# A nanobody at the surface of CymR

Our target was the bacterial HTH-type transcriptional regulator CymR: MKLSVKVDYACRVLAQIARQHGTNELAHVESLARDEAVPANYLAQILSELRDGGLINSRRGKQGGYTLARSPDEITLYDIVKLVEGEIIELNAESKGQSARRVQQVWREVRTELENKLRSYTLDQLAARSADEMYYI

The starting binder was a 116-residue nanobody: EVQLQASGGGLVQAGGSLRLSCAASRSISDLYLFGWYRQAPGKQRELVASITSSGSTEYPDSVKGRFAISRDNAENTVYLQMNSLKPEDTAVYYCNTYDLFGDGFWGQGTQVTVSS

The two are predicted to dock like this:
């Protein structure tokens, strides 16, 4: 199991949009690509999927603009991963053999624990800044 | 809504050149990203060039130095210049775009065949 590049990009993009939540500023496509180092082809696809999935809203404007559709403490890491990847562990319903039922049961338990862990992280935690990241005036 | 019309495909000898065109049904000045993709039989569709509204371009190593994407906002058209063509470049080529609001659009494919 590997963290996909697309999930990593989606998390970084959403964290950046979340940092602007509660300000008067919109997250613009060119700034998102530059500030989070996301290739343009991935960014275009990700923004489309995040909007269609109801995590962000687009706004009309010269350069486009995006805002969160919900408060960052209401968006979990599970919501992001599910939207971008779909099923995290996909089980074969046609699995056969003497051990198939037990093996599938164990994997269902593992999947449940993974999903619970993903639900325990929120977007505001991903967007949090440390004291070392404070910029000077 | 954007309609895209890809054209310019055809048969060409190895080492030759072709120029593909992707004409848009409206102004392209507010479209964020154009991409050219190709798909050979039995293979996955792959990106071969992209260009942003600011003019930034991207190419995979398999075509870098041989292919060049450009945009002409006055003609509402994006081009793919393909030089030093090889038989392995044989594929159906598709253009697509994304607007600034997250909507994506695809054109019909145009066949490129490179003979040895």
């Amino acid at each position: 199991m590997k963290l996909s590049v697309k999930v990593d990009y989606a998390c970084r993009v959403l964290a950046q949009i979340a940092r602007q939540h509660g300000t008067n500023e919109l997250a613009h496509v060119e700034s998102l690509a530059r500030d989070e180092a996301v290739p343009a082809n991935y960014l275009a696809q990700i923004l489309s999927e995040l909007r269609d999935g109801g995590l962000i809203n687009s706004r009309r404007g010269k350069q486009g603009g995006y805002t969160l559709a919900r408060s960052p403490d209401e968006i979990t890491l599970y919501d992001i991963v599910k939207l971008v990847e779909g099923e995290i562990i996909e089980l074969n319903a046609e699995s056969k053999g003497q051990s198939a039922r037990r093996v599938q049961q164990v994997w269902r338990e593992v999947r449940t624990e993974l999903e619970n862990k993903l639900r325990s992280y929120t977007l505001d935690q991903l967007a949090a800044r440390s004291a070392d990241e404070m910029y000077y005036i | 809504e954007v309609q895209l019309q890809a054209s310019g495909g055809g048969l060409v000898q190895a080492g030759g050149s072709l120029r593909l065109s992707c004409a848009a049904s409206r102004s392209i000045s507010d479209l964020y990203l154009f991409g050219w993709y190709r798909q050979a039989p039995g293979k996955q569709r792959e990106l071969v060039a992209s260009i942003t509204s600011s003019g930034s371009t991207e190419y995979p190593d398999s075509v870098k130095g041989r292919f060049a994407i450009s945009r002409d906002n006055a003609e509402n058209t994006v081009y793919l210049q393909m030089n030093s063509l090889k038989p392995e470049d044989t594929a159906v080529y598709y253009c697509n775009t994304y607007d600034l609001f997250g909507d994506g659009f695809w054109g019909q494919g145009t066949q490129v065949t490179v003979s040895s």

Let's begin with the site, numbering each chain sequentially rather than by an antibody scheme. CymR offered a helical face, including Val29, Ala40 and Ala44, with acidic Glu30 at one edge. Further along lay Ser48, Arg51, the strand residues Ser58 and Tyr66, and a loop spanning Gly61 to Gly64. The nanobody's CDR1 covered the helical face, CDR2 approached Glu30, and CDR3 reached across the rest.

Every structure I describe was predicted, and every verdict on binding was computed from those structures rather than measured. Each mutant was built on, and compared with, the best design so far, which I call the working design.

## CDR3 and its neighboring loops

We began with Ser54→Asp + Phe101→Asp + Gly102→Ala. Ser54 had grazed target Glu30, while Phe101 lay against target Arg59 and Arg60 and made a backbone hydrogen bond to Arg51. Gly102's backbone bonded to target Ser48 and Tyr66. With these substitutions, the binder was predicted to hold CymR more loosely. No reliable pose emerged, so the contacts could not say why.

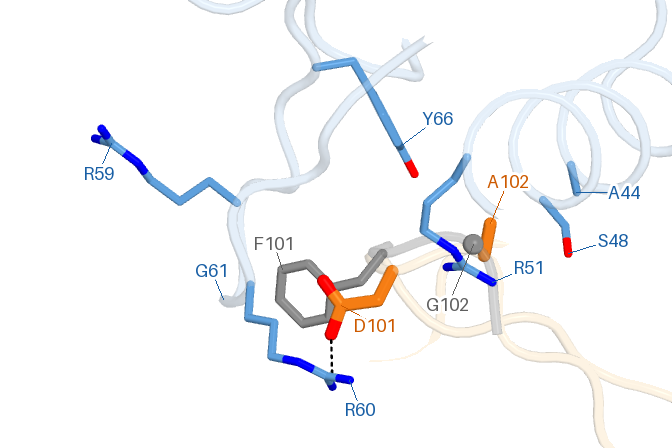
Phe101→Asp + Gly102→Ala near target Ser48, Arg51, Arg60 and Tyr66, with old side chains gray, new ones orange and target residues blue. In every panel, a dashed line is a polar contact in that particular model; some don't hold up in repeat predictions, and the text doesn't count them.

Next came Leu33→Thr + Gly102→Glu. Leu33 had rested on target Ala40 and Asn41, and Gly102 sat close to target Ser48 and Tyr66. The pair rendered the binder far less potent in the prediction, leaving its placement uncertain. A long, charged side chain may not have fitted at 102, though losing leucine could also have mattered.

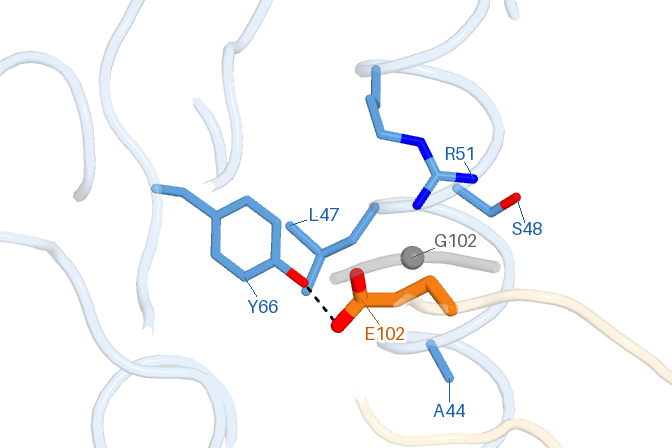
Gly102→Glu beside target Leu47, Ser48, Arg51 and Tyr66.

Phe101→Glu, alone, replaced the ring lying against target Arg59 and Arg60. As I read the prediction, this was a loss for binding. There was no trustworthy pose to inspect, but nearby arginines apparently did not guarantee that an acid would help. Perhaps glutamate's shape suited the spot poorly.

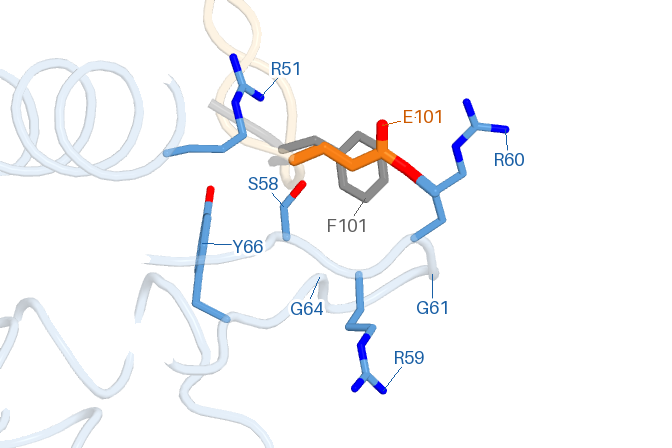
Phe101→Glu among target Arg51, Ser58, Arg59 and Arg60.

Tyr32→Arg + Glu58→Pro + Leu100→Thr altered all three CDRs. Tyr32 had covered target Val29, Ala40 and Ala44, and Glu58 skimmed target Pro39 through Asn41. Leu100 touched target Gln63 and bonded through its backbone to Tyr66. With these changes, computed affinity fell steeply, and no convincing complex formed. Lost nonpolar packing or a proline-constrained backbone could each have contributed.

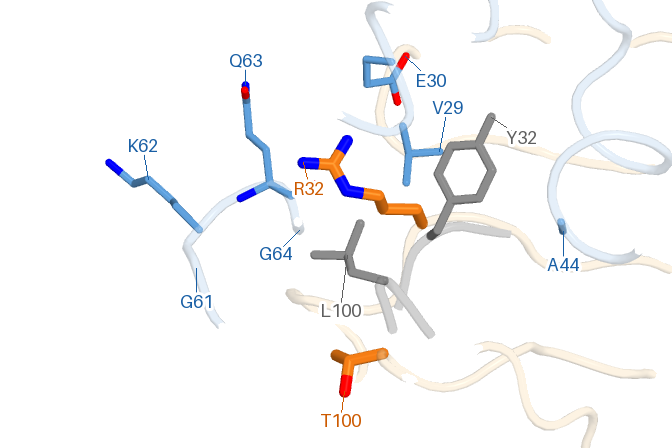
Tyr32→Arg + Leu100→Thr, laid onto the earlier design's pose, near target Val29, Ala44 and Gln63.

Asp103→Gln removed the charge that formed a salt bridge with target Arg51. This was a large predicted loss for binding. The mutant had no dependable pose, suggesting that the charge pair helped anchor CDR3. The starting sequence thus remained the working design.

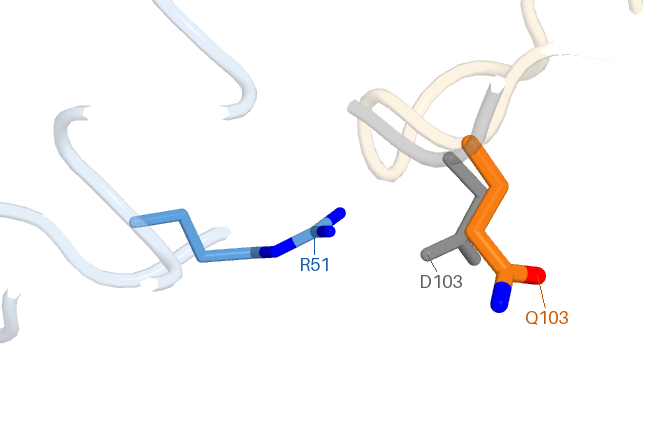
Asp103→Gln opposite target Arg51.

## The helical face around Ala44

Tyr32→Trp + Phe101→Asp + Gly102→Ala changed the ring over target Val29, Ala40 and Ala44, along with the residues whose backbones bonded to target Arg51, Ser48 and Tyr66. The computation flagged an affinity gain, and this became the working design.

Trp32 additionally reached target Leu43, Asp101 met target Ser58, and Ala102 nestled against target Leu47 and Ser48. The backbone bonds survived, although binder Leu33 and Tyr98 let go of target Asn41 and Gln45, respectively. The larger ring and added methyl group plausibly filled space better. Since the same CDR3 pair had appeared in our first mutant, its company evidently mattered, and I cannot credit any one substitution.

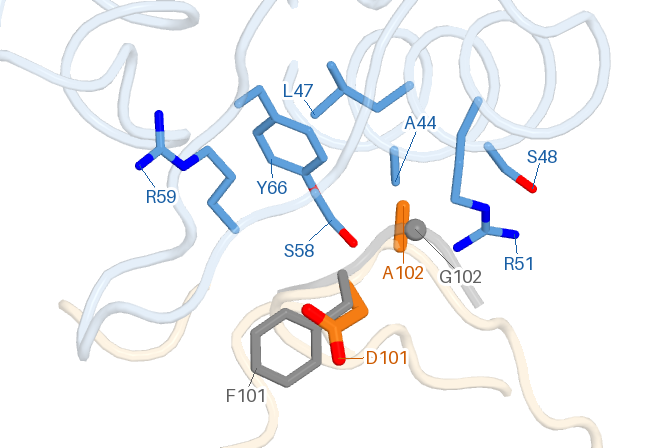
Phe101→Asp + Gly102→Ala beside target Leu47, Ser48, Arg51 and Ser58.

Tyr98→Trp enlarged a CDR3 residue that now touched only target Ala44. Once it was in place, the modelled binder held CymR more tightly, and the substitution was carried forward. Trp98 spanned target Ala44, Gln45 and Ser48, while Ala102 gained a backbone bond to target Arg51 and packing against Tyr66. The broader indole probably covered more of the helix than tyrosine could.

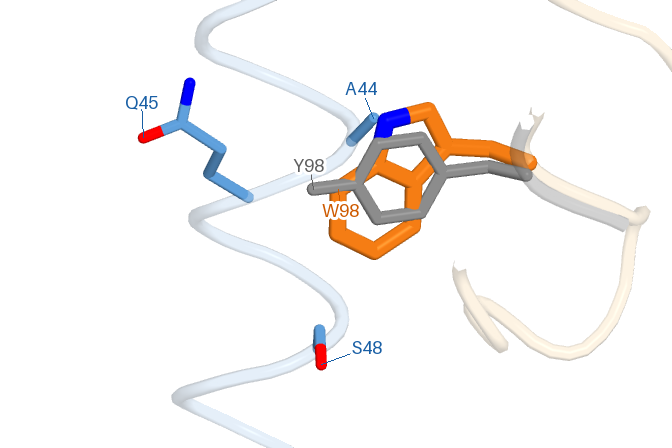
Tyr98→Trp over target Ala44, Gln45 and Ser48.

## The Glu30 edge and the loop before Tyr66

In CDR2 came Ser53→Thr + Ser56→Ile. Ser53 had hydrogen-bonded to target Glu30, whereas Ser56 had no lasting contact. The pair made the binder more potent by prediction and joined the working design.

Both new residues merely brushed Glu30. However, binder Thr52 gained a hydrogen bond to it, and binder Glu58 gained one to the backbone of target Ala40, while Asp101 lost a salt bridge with target Arg60. The benefit may have been indirect, through repositioning CDR2.

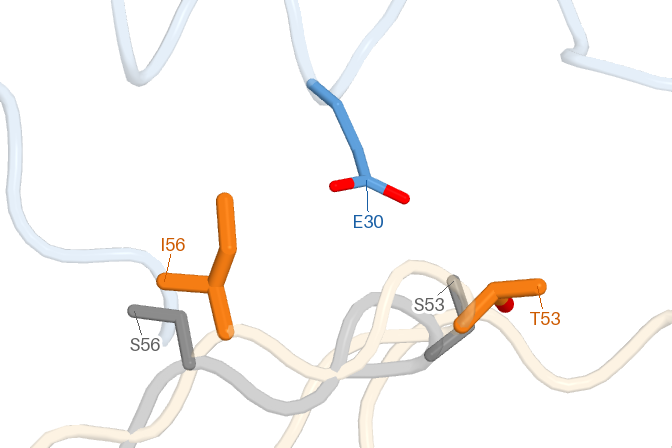
Ser53→Thr + Ser56→Ile near target Glu30.

Ser54→Asp + Leu100→Phe replaced a serine now bonded to target Glu30 and a leucine resting on target Gln63 and Gly64. To my eye, this was a non-event for predicted binding, and the working design stood.

Asp54 put like charge beside Glu30, and binder Thr52, Glu58 and Ala102 lost hydrogen bonds. Meanwhile Phe100 reached target Val29 and Lys62, Trp32 touched target Leu43, and Asp101 touched target Arg60. New packing may have offset the polar losses.

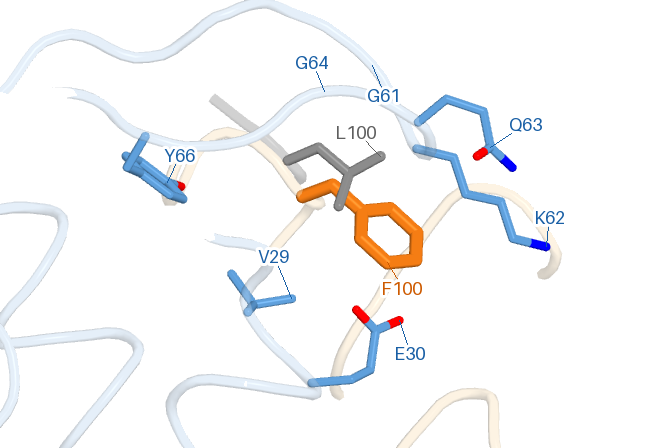
Leu100→Phe near target Val29, Lys62, Gln63 and Tyr66.

Ser54→Asp + Trp98→Tyr + Leu100→Phe repeated that pair and also shrank the ring spanning target Ala44, Gln45 and Ser48. Here the binder's expected affinity dropped. Of those contacts, Tyr98 kept only Ala44. Because this mutant differed from the previous one solely at 98, it again argued for tryptophan's wider coverage.

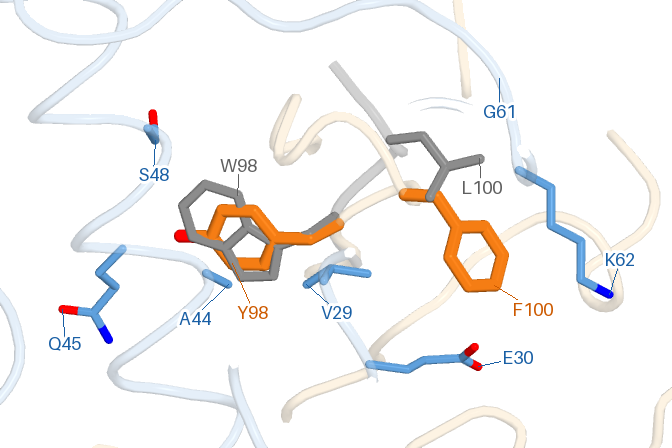
Trp98→Tyr + Leu100→Phe with target Val29, Ala44, Gln45, Ser48 and Lys62.

Thr52→Tyr + Ser54→Asn + Leu100→Phe changed the hydrogen-bond partners of target Glu30, plus the leucine on target Gln63 and Gly64. This was a computed loss for binding. Tyr52 lay against target Glu30, Ala33 and Ala40, Asn54 scarcely reached Glu30, and Phe100 met target Gly64. Trp32 exchanged target Ala40 for Leu43. I suspect bulk was a poor replacement for well-placed small hydroxyl groups, though no substitution was isolated.

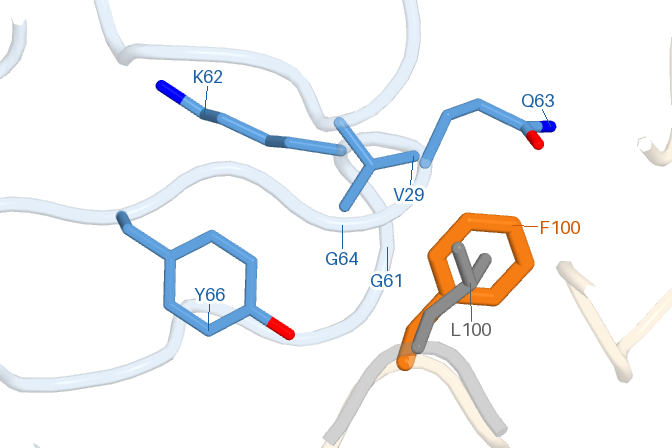
Leu100→Phe alongside target Val29, Gly64 and Tyr66.

## CDR3 between helix and strand

Leu33→Phe + Trp98→His + Ala102→Gly involved Leu33's contact with target Ala40, Trp98's stretch of helix, and Ala102's packing against target Leu47, Ser48 and Tyr66. The prediction flagged an affinity loss.

Phe33 spread onto target Asn41 and Ala44, but His98 engaged only Ala44, including a hydrogen bond to its backbone. Gly102 kept its backbone bonds without the packing, and Thr52 lost its bond to target Glu30. Thinner CDR3 coverage probably outweighed the added contacts.

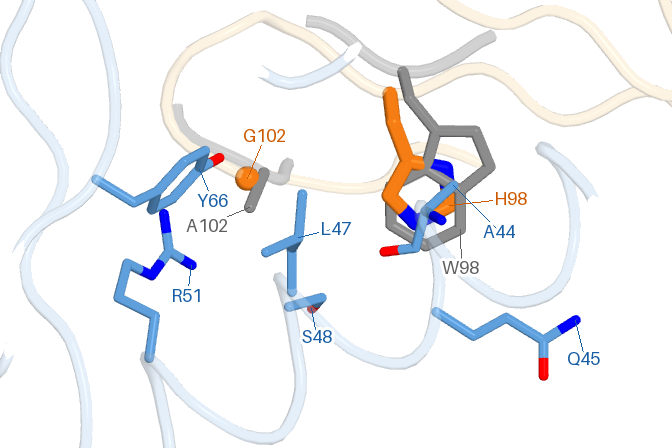
Trp98→His + Ala102→Gly near target Ala44, Leu47, Ser48 and Tyr66.

Leu100→Gln put a polar amide where leucine had leaned on target Gln63 and Gly64. With it, the binder was predicted to bind far more loosely. The backbone bond to target Tyr66 persisted and Asp101 gained a salt bridge with target Arg60, yet the packing at 100 vanished. This position seemed to need a substantial nonpolar surface.

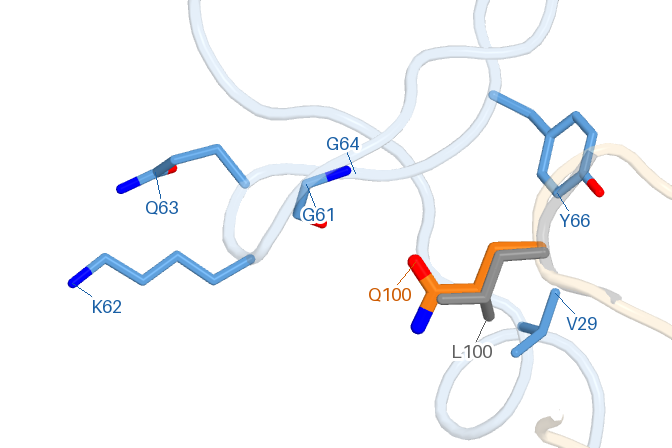
Leu100→Gln beside target Gln63, Gly64 and Tyr66.

Leu100→Tyr placed an aromatic ring at that same loop contact. It left the modelled binder about as potent as before and was not kept. Tyr100 met target Val29, Gly61 and Lys62, and Asp101 gained contacts with target Arg60 and Gly61, but binder Thr52, Ser54 and Glu58 lost their hydrogen bonds. As with phenylalanine, ring packing may have balanced a cost in CDR2.

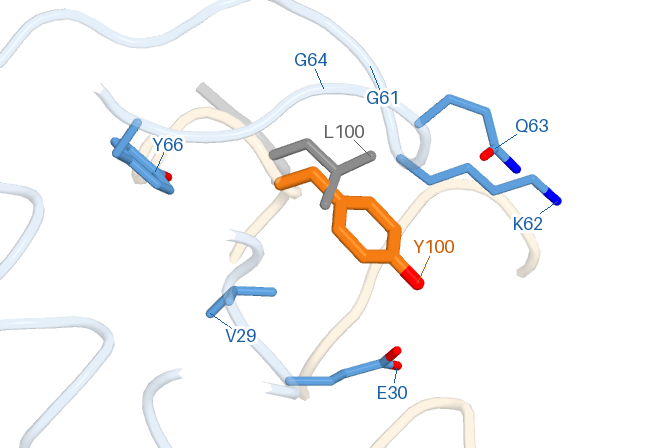
Leu100→Tyr among target Val29, Gly61, Lys62 and Tyr66.

Ala102→Asp + Asp103→Glu changed the methyl group tucked against target Leu47, Ser48 and Tyr66, and lengthened the acid paired with target Arg51. I read the prediction as a large loss for binding. No credible pose remained. Crowding a charge into 102 would fit the earlier glutamate mutant there, although altered salt-bridge geometry was also possible.

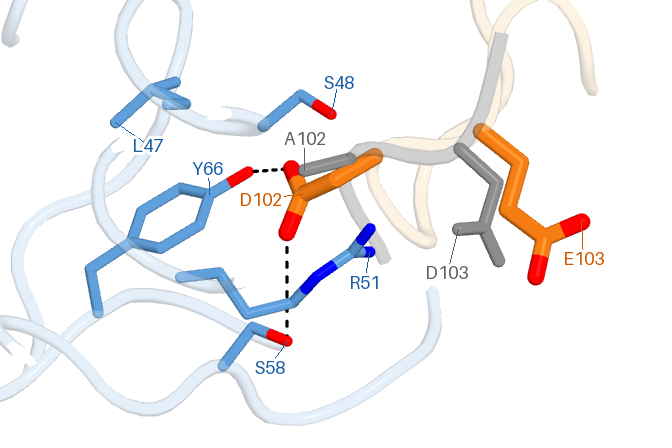
Ala102→Asp + Asp103→Glu near target Leu47, Ser48, Arg51 and Tyr66.

## The whole interface

The best design overall was: EVQLQASGGGLVQAGGSLRLSCAASRSISDLWLFGWYRQAPGKQRELVASITTSGITEYPDSVKGRFAISRDNAENTVYLQMNSLKPEDTAVYYCNTWDLDADGFWGQGTQVTVSS

It carried Tyr32→Trp + Ser53→Thr + Ser56→Ile + Tyr98→Trp + Phe101→Asp + Gly102→Ala. Its predicted binding was far better than the starting nanobody's, with moderate confidence in the interface.

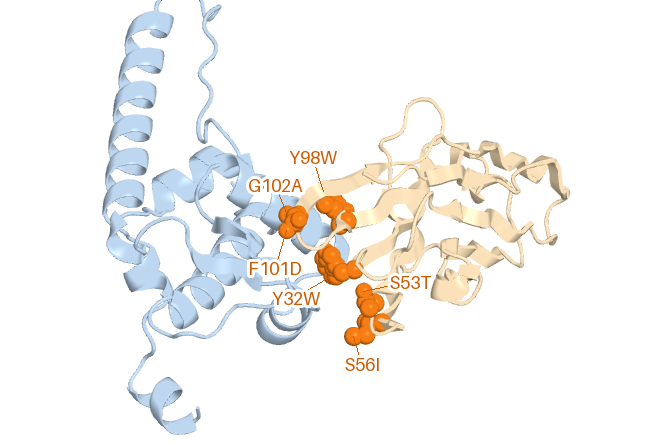
The final complex, with CymR pale blue, the nanobody pale orange and side chains differing from the start as orange spheres.

So what did CymR want from a binder? The predictions favored broad rings on its helical face: tryptophan at binder position 98 and, less certainly, at 32. In CDR3 they favored leucine or an aromatic at 100, a small alanine at 102, and Asp103 facing target Arg51, all around backbone bonds to target Ser48, Arg51 and Tyr66. In CDR2 they favored small hydroxyl side chains at 52 and 54 for target Glu30, accompanied by Thr53 and Ile56.

They argued against smaller rings at 98, glutamine at 100 or 103, and glutamate at 101. Acids at 102 also looked worth avoiding, though these were only tried alongside other substitutions.